# Antibody Fv designs against the copper chaperone CopZ

Target, copper chaperone CopZ: MKQQFSIEGMSCNHCAARVEETVSALDGVQKVKVNLKKANGTVKFDETKVQSEKICQAINGLGYKAEVI

Starting Fv, numbered sequentially along each chain: VH: QVQLLESGGKLVKPGGSLRLSCAASGFTFIDYFMIWIRQAPGKGLEWISYIGSLSIKIIYADSLMGRFTISRDNAKNSLYLQMNSLRTEDTAVYYCARVPFPSELMTSPDDLLVHWGQGTLVTVSS VL: DIVMTQSPLSLPVTPGEPASISCRSSQSLLDLNGNSLLEWYLQKPGQSPQLLIYLGSNRYSGVPDRFSGSGSGTDFTLKISRVEAEDAGVYYCMQYESTPITFGGGTKVEIK

Predicted starting complex, target first:
Amino acid sequence: MKQQFSIEGMSCNHCAARVEETVSALDGVQKVKVNLKKANGTVKFDETKVQSEKICQAINGLGYKAEVI
Amino acid sequence: QVQLLESGGKLVKPGGSLRLSCAASGFTFIDYFMIWIRQAPGKGLEWISYIGSLSIKIIYADSLMGRFTISRDNAKNSLYLQMNSLRTEDTAVYYCARVPFPSELMTSPDDLLVHWGQGTLVTVSS
Amino acid sequence: DIVMTQSPLSLPVTPGEPASISCRSSQSLLDLNGNSLLEWYLQKPGQSPQLLIYLGSNRYSGVPDRFSGSGSGTDFTLKISRVEAEDAGVYYCMQYESTPITFGGGTKVEIK
Repeated sequence: MKQQFSIEGMSCNHCAARVEETVSALDGVQKVKVNLKKANGTVKFDETKVQSEKICQAINGLGYKAEVI
Repeated sequence: QVQLLESGGKLVKPGGSLRLSCAASGFTFIDYFMIWIRQAPGKGLEWISYIGSLSIKIIYADSLMGRFTISRDNAKNSLYLQMNSLRTEDTAVYYCARVPFPSELMTSPDDLLVHWGQGTLVTVSS
Repeated sequence: DIVMTQSPLSLPVTPGEPASISCRSSQSLLDLNGNSLLEWYLQKPGQSPQLLIYLGSNRYSGVPDRFSGSGSGTDFTLKISRVEAEDAGVYYCMQYESTPITFGGGTKVEIK
């Protein structure tokens, strides 16, 4: 499954890298691409192992705000 | 108080190996990306490696040519640099440093600083 | 790679006179909040580098107020309003907006 997320609060490339690393560490996530300037990310994942809500929770746990779009 | 303390620097012969350590305290280690920087005697500062919080994002300076390996142990609040096939031009003081990534959770000025350790000297000589 | 160009390379200064050091980056160092991800360091003879200025213009705790940083984006200046003997050493700028993290070549300040 491939899904796009809005991600508010990232201000620098290290912020984007942290989101990519944290989401990539979730079991079932296959690919993560974060676009800092557009404030979004695209995640490819196995929906039998991880849900979009958990991906949002992981990003929110870093101090950002994530929503499915 | 943020503290980073490098150790393990010593005299090593060319072709040898050495592992440097960096002990972190006074901050939440997993919240920071970590780097190694070196300074050869009488020379400027050179970044050499970068590691993400979860050891997924790892980047090396091209000049290292695959001879060094950065790692971290978040349970021990420690950063490492494994140096192999050492050359005389690797003679330097080696520093570890933390790199912040701003968020709503990191609003204190101290959280947003790059902090360095005191350095450890590696000498590569016959 | 972001290239950091520092000038001058050497700066002899008479005690009590001002000093000014320039640092220019090949790309903007601004984050999305408008902060410049640039720090200034002083390395005194025989010592490790020590932080003077963070985010381009903020003095670190304990740094004398004769030190000031200014500029934004690509052009940065470190000023010492009245140089003292203890200010001798090599000054470096550093960017951490992107990897590789890069440094200026250094400015050696000598007291005449």

Every structure and effect described here was predicted, and none rests on a binding measurement.

## CDR-H3 and CDR-H2 along the target helix

The first design carried heavy-chain Val99Ile, at a CDR-H3 residue that lay against target His14. Predicted affinity rose, and this became the running best. Isoleucine kept the same partner, and its extra carbon probably filled the space beside the histidine ring more snugly.

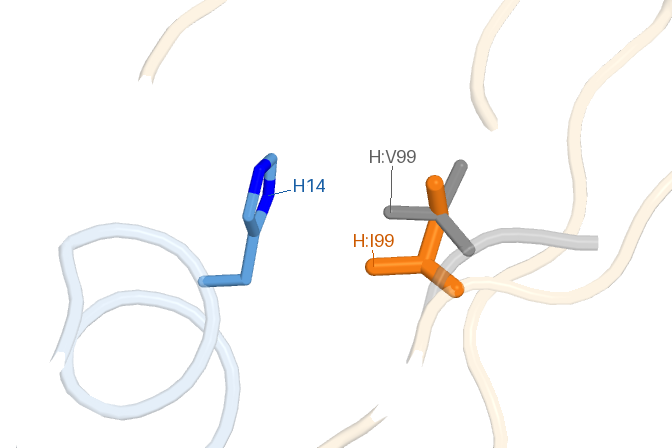
Heavy-chain Val99Ile beside target His14, with the old side chain in gray, the new one in orange and target residues in blue. Only one of the repeated predictions is pictured each time, with dashes for its possible hydrogen bonds; the text follows the consensus of the predictions, so the two can differ.

Heavy-chain Ile56Leu was paired with light-chain Ser98Gly. Ile56 had rested on target Glu21 and Ala25, with a backbone hydrogen bond to Glu21, while Ser98 only grazed target Asn13. The calculation disfavored the pair. Leu56 added target Ser24 to its partners, Gly98 brushed target His14, and heavy-chain Lys57 formed a salt bridge with target Glu20, so the contacts did not account for the decline.

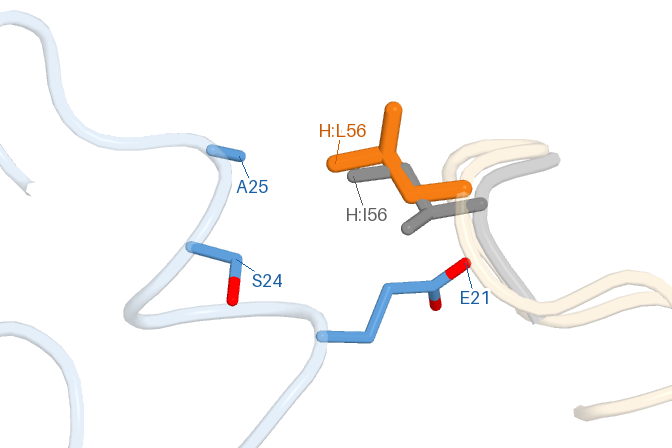
Heavy-chain Ile56Leu with target Glu21, Ser24 and Ala25.

Heavy-chain Ser55His changed a CDR-H2 residue in faint contact with target Glu21. The modelled interaction stayed about the same, and the serine was kept. Histidine engaged Glu21 no more closely, suggesting that this side chain contributed little.

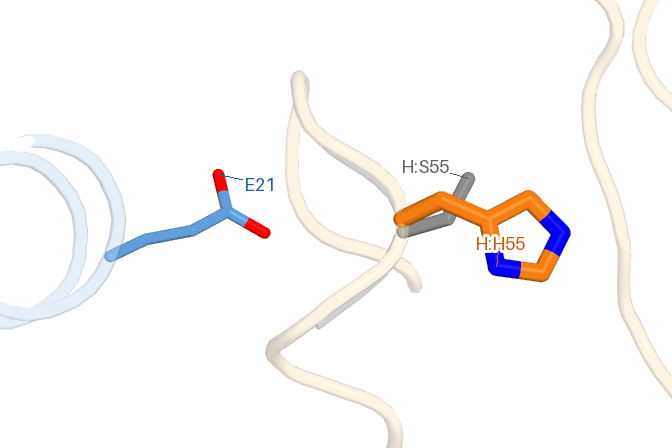
Heavy-chain Ser55His near target Glu21.

The next design combined heavy-chain Lys57Asn and Phe101Leu. Lys57 had bonded to target Glu21 through its backbone, and Phe101 had covered target His14, Cys15 and Arg18. Together they were predicted to impair binding. Asn57 preserved the backbone bond, but Leu101 scarcely reached Arg18 and left the other two. Loss of the broad ring was a plausible cause, though removing a positive charge near target glutamates may also have mattered.

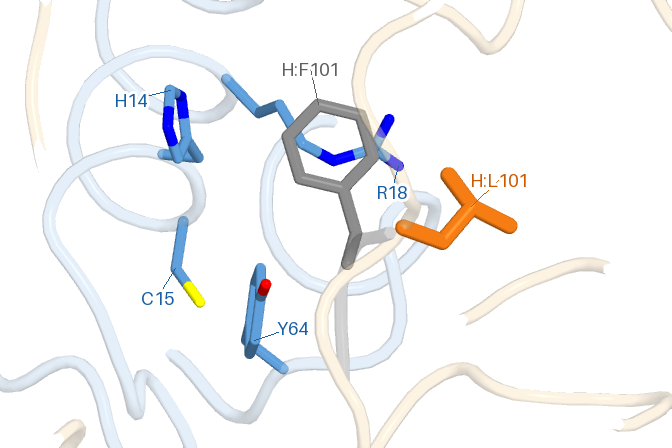
Heavy-chain Phe101Leu with target His14, Cys15, Arg18 and Tyr64.

Heavy-chain Glu104Lys reversed a charge at a CDR-H3 position that just skimmed target Gly63. By the model, this design was more likely to bind, and it became the running best. Lysine's contact was equally faint, so any benefit may have come from longer-range electrostatics.

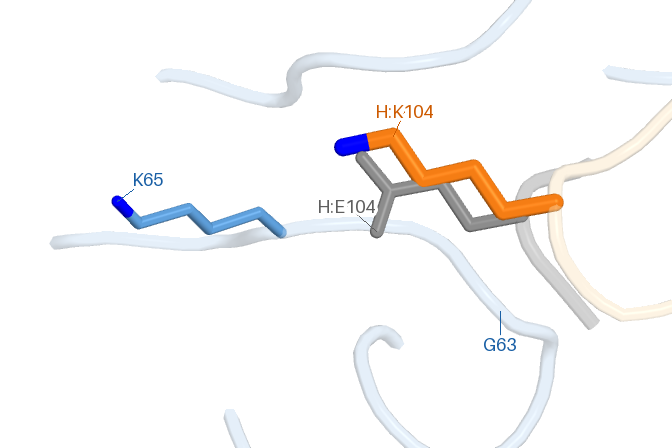
Heavy-chain Glu104Lys near target Gly63 and Lys65.

Heavy-chain Phe101Tyr came with light-chain Asn33Ser. The phenylalanine had contacted target His14, Cys15 and Arg18, whereas the CDR-L1 asparagine hardly met target Ser11. Predicted affinity fell. Tyr101 gained a hydrogen bond to Arg18 but lost Cys15, and Ser33 remained peripheral. The hydroxyl may have fitted poorly here, although the two mutations could not be separated.

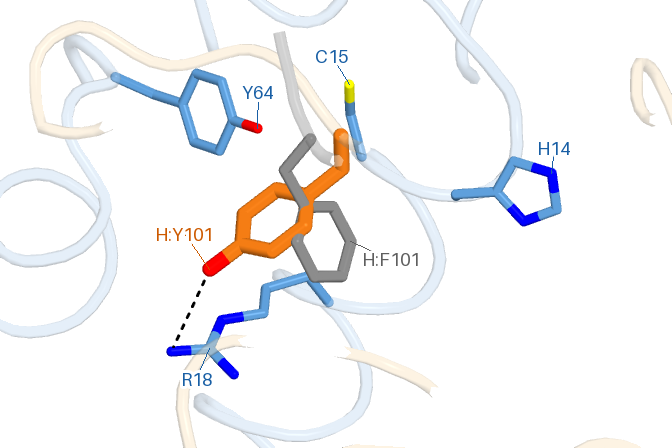
Heavy-chain Phe101Tyr with target His14, Cys15, Arg18 and Tyr64.

Heavy-chain Leu54Phe was tried with light-chain Thr99Leu. Leu54 had leaned on target Glu21 and bonded to it through the backbone, and Thr99 had only brushed target His14. The modelled interaction got stronger, and both mutations entered the running best. Phe54 kept its hold on Glu21 and spread onto target Thr22 and Ala25, while Leu99 settled against His14. Either larger nonpolar side chain could have helped by burying more surface.

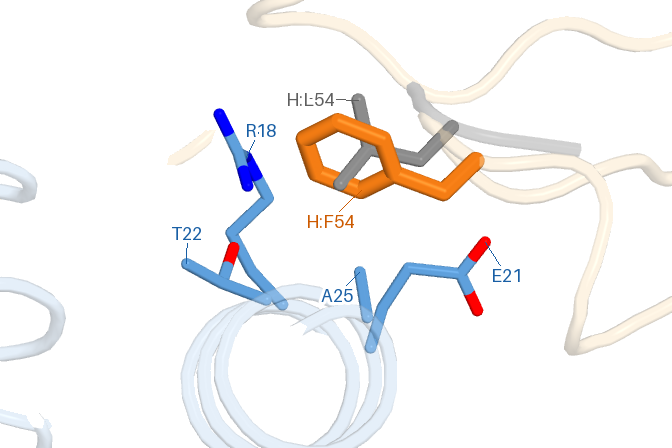
Heavy-chain Leu54Phe with target Arg18, Glu21, Thr22 and Ala25.

## Around target His14 and Arg18

Light-chain Asn33Asp and Tyr96Asn altered a residue at the fringe of target Ser11 and a CDR-L3 residue whose backbone bonded to target His14. This design was disfavored by the calculation. Asp33 stayed marginal and Asn96 kept the bond, but heavy-chain Tyr50 lost both its hydrogen bond and its packing with His14. Removing the ring at 96 may have reshaped the histidine's surroundings, though the added charge at 33 was not ruled out.

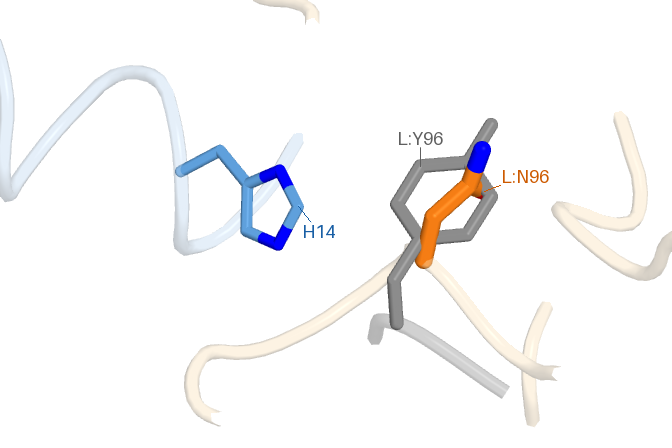
Light-chain Tyr96Asn beside target His14.

Heavy-chain Pro100Arg replaced a CDR-H3 proline that had little contact with target His14. Predicted affinity fell sharply. The arginine merely grazed target Arg18, while heavy-chain Tyr50 and Ile99 stopped packing against His14 and heavy-chain Phe101 left Arg18. Proline had probably held the loop in shape, and a positive charge near Arg18 may have added repulsion.

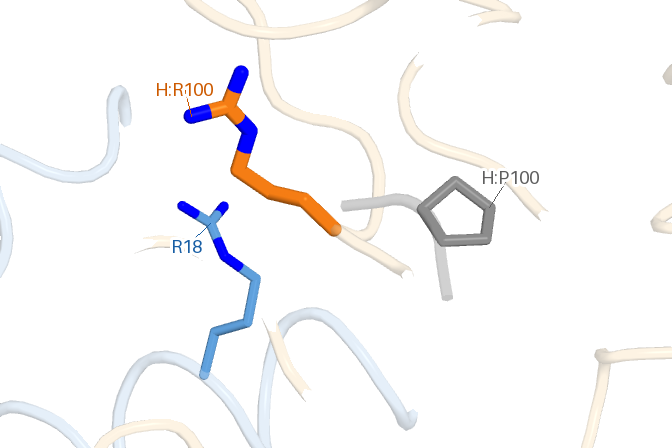
Heavy-chain Pro100Arg near target Arg18.

Heavy-chain Asp31Thr and Lys104Arg were made together. The backbone of Asp31, in CDR-H1, had bonded to target Arg18, and Lys104 had no persistent partner. Predicted binding was essentially unchanged, and neither was adopted. Thr31 lost its bond and light-chain Leu99 slipped off target His14, while Arg104 lay against target Gly63 with a backbone-to-backbone bond. Gains and losses may have cancelled.

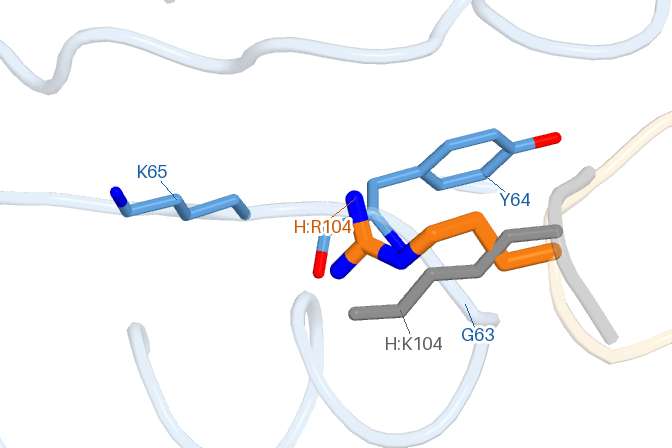
Heavy-chain Lys104Arg with target Gly63, Tyr64 and Lys65.

Heavy-chain Phe33Asp and Ser103Asn replaced a ring spanning target Ala17, Arg18 and Glu21 and a serine resting on target Tyr64. The modelled interaction got much weaker. Asp33 made a salt bridge with Arg18 and a hydrogen bond to target His14, and Asn103 stayed on Tyr64 while bonding to the backbone of target Leu62. However, heavy-chain Tyr50 let go of His14, and heavy-chain Ser53 lost its bond to Glu21. The new polar contacts probably could not repay the loss of aromatic packing, though Asn103 may have shared the blame.

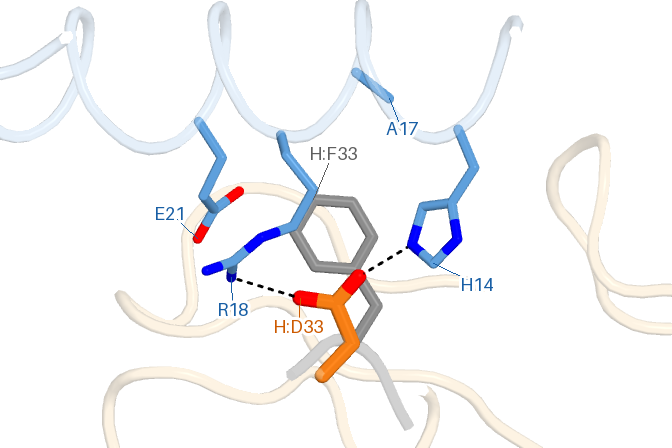
Heavy-chain Phe33Asp with target His14, Ala17, Arg18 and Glu21.

Light-chain Tyr96Ser, made alone, revisited the residue whose backbone bonded to target His14. It was predicted to impair binding. Serine lost that bond, and heavy-chain Tyr50 and Phe101 also came away from His14. Taken with the asparagine variant, this suggested that the tyrosine's bulk organized the site around the histidine.

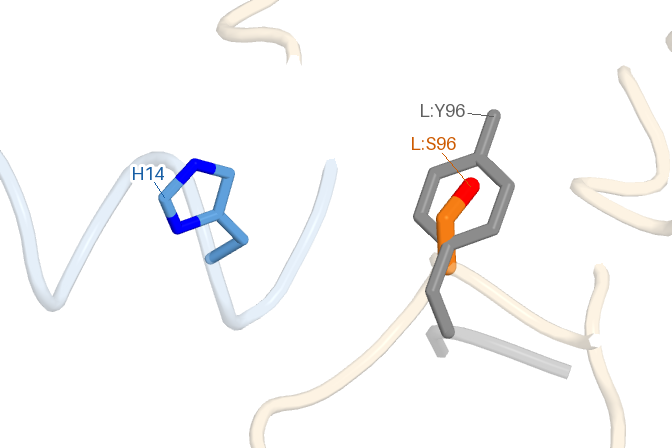
Light-chain Tyr96Ser beside target His14.

Heavy-chain Ile99Arg put a charge where isoleucine had pressed against target His14. By the model, the design was far less likely to bind. Arginine both contacted and hydrogen-bonded to His14, but heavy-chain Tyr50 and Phe101 lost their hold on it. The space apparently suited a compact nonpolar side chain, and a long, charged one crowded its neighbors.

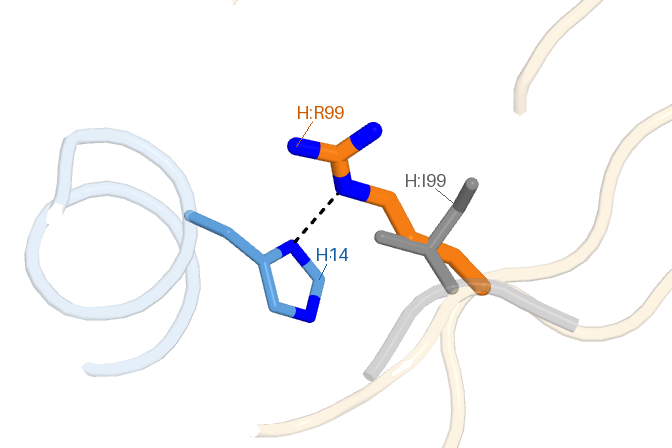
Heavy-chain Ile99Arg beside target His14.

## The CDR-H3 tip and neighboring loops

Heavy-chain Ser55Lys accompanied heavy-chain Pro102Gly. In the running best, the Ser55 backbone bonded to target Glu21 and Pro102 sat against target Cys12. Predicted affinity dropped. Lys55 kept the bond, whereas Gly102 traded Cys12 for a backbone bond to target Tyr64, and heavy-chain Phe101 left target His14. Since position 55 had tolerated histidine, losing the side chain at 102 was the likelier, though unproven, cause.

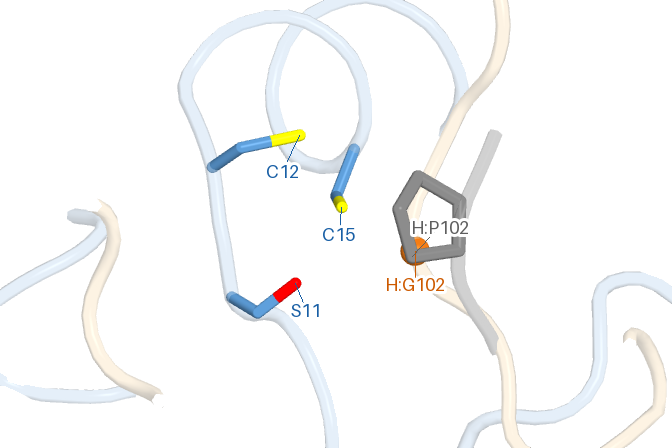
Heavy-chain Pro102Gly with target Ser11, Cys12 and Cys15.

Heavy-chain Lys104Leu was combined with light-chain Leu37Ile. Lys104 had lacked a lasting contact, and Leu37 had lightly touched target Cys12. The calculation strongly disfavored them. Leu104 lay along target Gly9, Met10 and Ser11, with a backbone bond to Gly9, and Ile37 lost contact. Heavy-chain Tyr50 and light-chain Tyr96 both lost their bonds to target His14. The binder seemed to have shifted at the expense of the histidine site, and either mutation could have driven this.

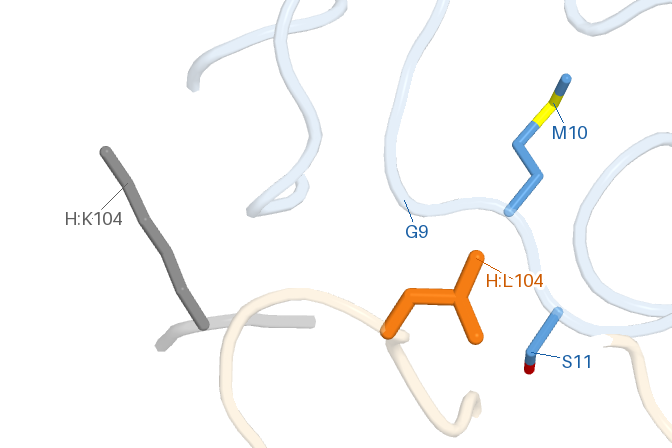
Heavy-chain Lys104Leu with target Gly9, Met10 and Ser11, the old binder overlaid on the new pose.

Heavy-chain Ser53Tyr and Phe101Tyr changed a serine whose backbone bonded to target Glu21 and a ring lying on target His14 and Arg18. The modelled interaction weakened greatly. Tyr53 made new contacts along target Arg18, Glu21 and Thr22, but Tyr101 kept only Arg18. Heavy-chain Tyr50 came off His14, and heavy-chain Asp31 lost its bond to Arg18. The bulk at 53 may have wedged the partners out of position, although Tyr101 had also featured in an earlier disfavored design.

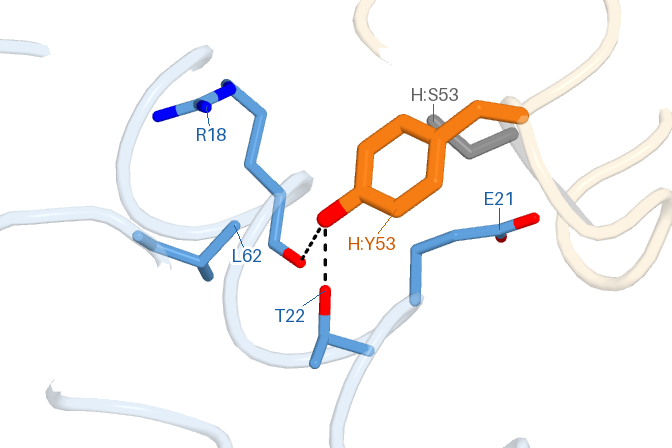
Heavy-chain Ser53Tyr with target Arg18, Glu21, Thr22 and Leu62.

Heavy-chain Pro102Phe and Val114Ile replaced the proline on target Cys12 and a CDR-H3 valine with no regular target contact. They were predicted to improve binding and were carried forward. Phe102 stayed on Cys12 and added a backbone bond to target Tyr64, while heavy-chain Phe101 and Leu105 reached target Leu62. Heavy-chain Tyr50 and Phe101 and light-chain Leu99 no longer packed against target His14, but the Tyr50 hydrogen bond survived. Glycine at 102 had made the same Tyr64 bond, so nonpolar packing was the more plausible benefit. Ile114 remained out of contact, though an indirect contribution was possible.

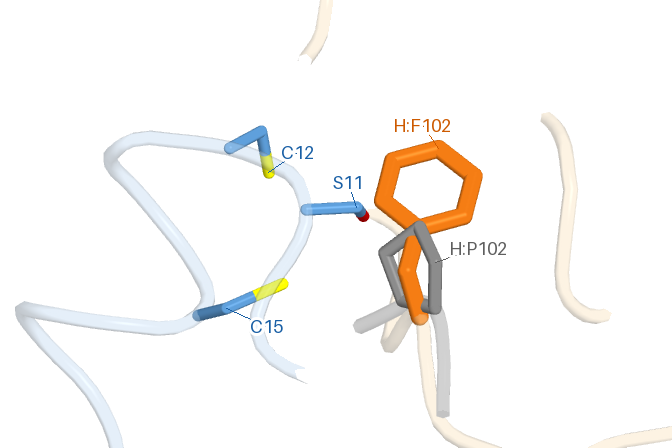
Heavy-chain Pro102Phe with target Ser11, Cys12 and Cys15.

## What CopZ wants from a binder

That design was the best overall, with a confidently modelled interface and predicted affinity far above the start. It carried heavy-chain Leu54Phe, Val99Ile, Pro102Phe, Glu104Lys and Val114Ile, plus light-chain Thr99Leu.

Its sequence: VH: QVQLLESGGKLVKPGGSLRLSCAASGFTFIDYFMIWIRQAPGKGLEWISYIGSFSIKIIYADSLMGRFTISRDNAKNSLYLQMNSLRTEDTAVYYCARIPFFSKLMTSPDDLLIHWGQGTLVTVSS VL: DIVMTQSPLSLPVTPGEPASISCRSSQSLLDLNGNSLLEWYLQKPGQSPQLLIYLGSNRYSGVPDRFSGSGSGTDFTLKISRVEAEDAGVYYCMQYESLPITFGGGTKVEIK

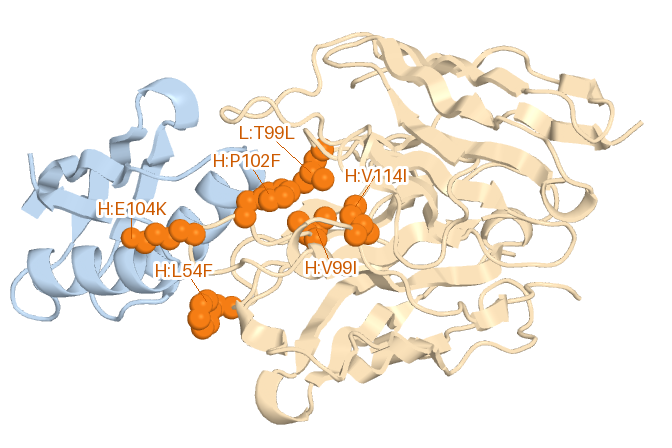
The final complex, with the target in pale blue, the binder in pale orange and side chains that differ from the start as orange spheres.

The predictions favored keeping target His14 held by heavy-chain Ile99, a compact nonpolar residue, and by hydrogen bonds from heavy-chain Tyr50 and the backbone of light-chain Tyr96. Every design that lost the Tyr50 bond was disfavored.

Along the target helix from Ala17 to Ala25, favored designs had phenylalanines at heavy-chain 33, 54 and 101, a small residue at 53, and the CDR-H2 backbone bonded to target Glu21. In CDR-H3 they had proline at 100 and, in the best design, a ring at 102 against target Cys12, with lysine preferred over glutamate at 104. Light-chain Asp31, Leu32 and Glu97, never varied, held target Ser11 to Asn13.

The calculations argued against arginine at heavy-chain 99 or 100 and small residues at light-chain 96. Less conclusively, because the mutations came in pairs, they argued against replacing heavy-chain Phe33 or Phe101 or enlarging heavy-chain Ser53. New hydrogen bonds and salt bridges did not raise predicted affinity when they came at the cost of the Tyr50 bond to His14.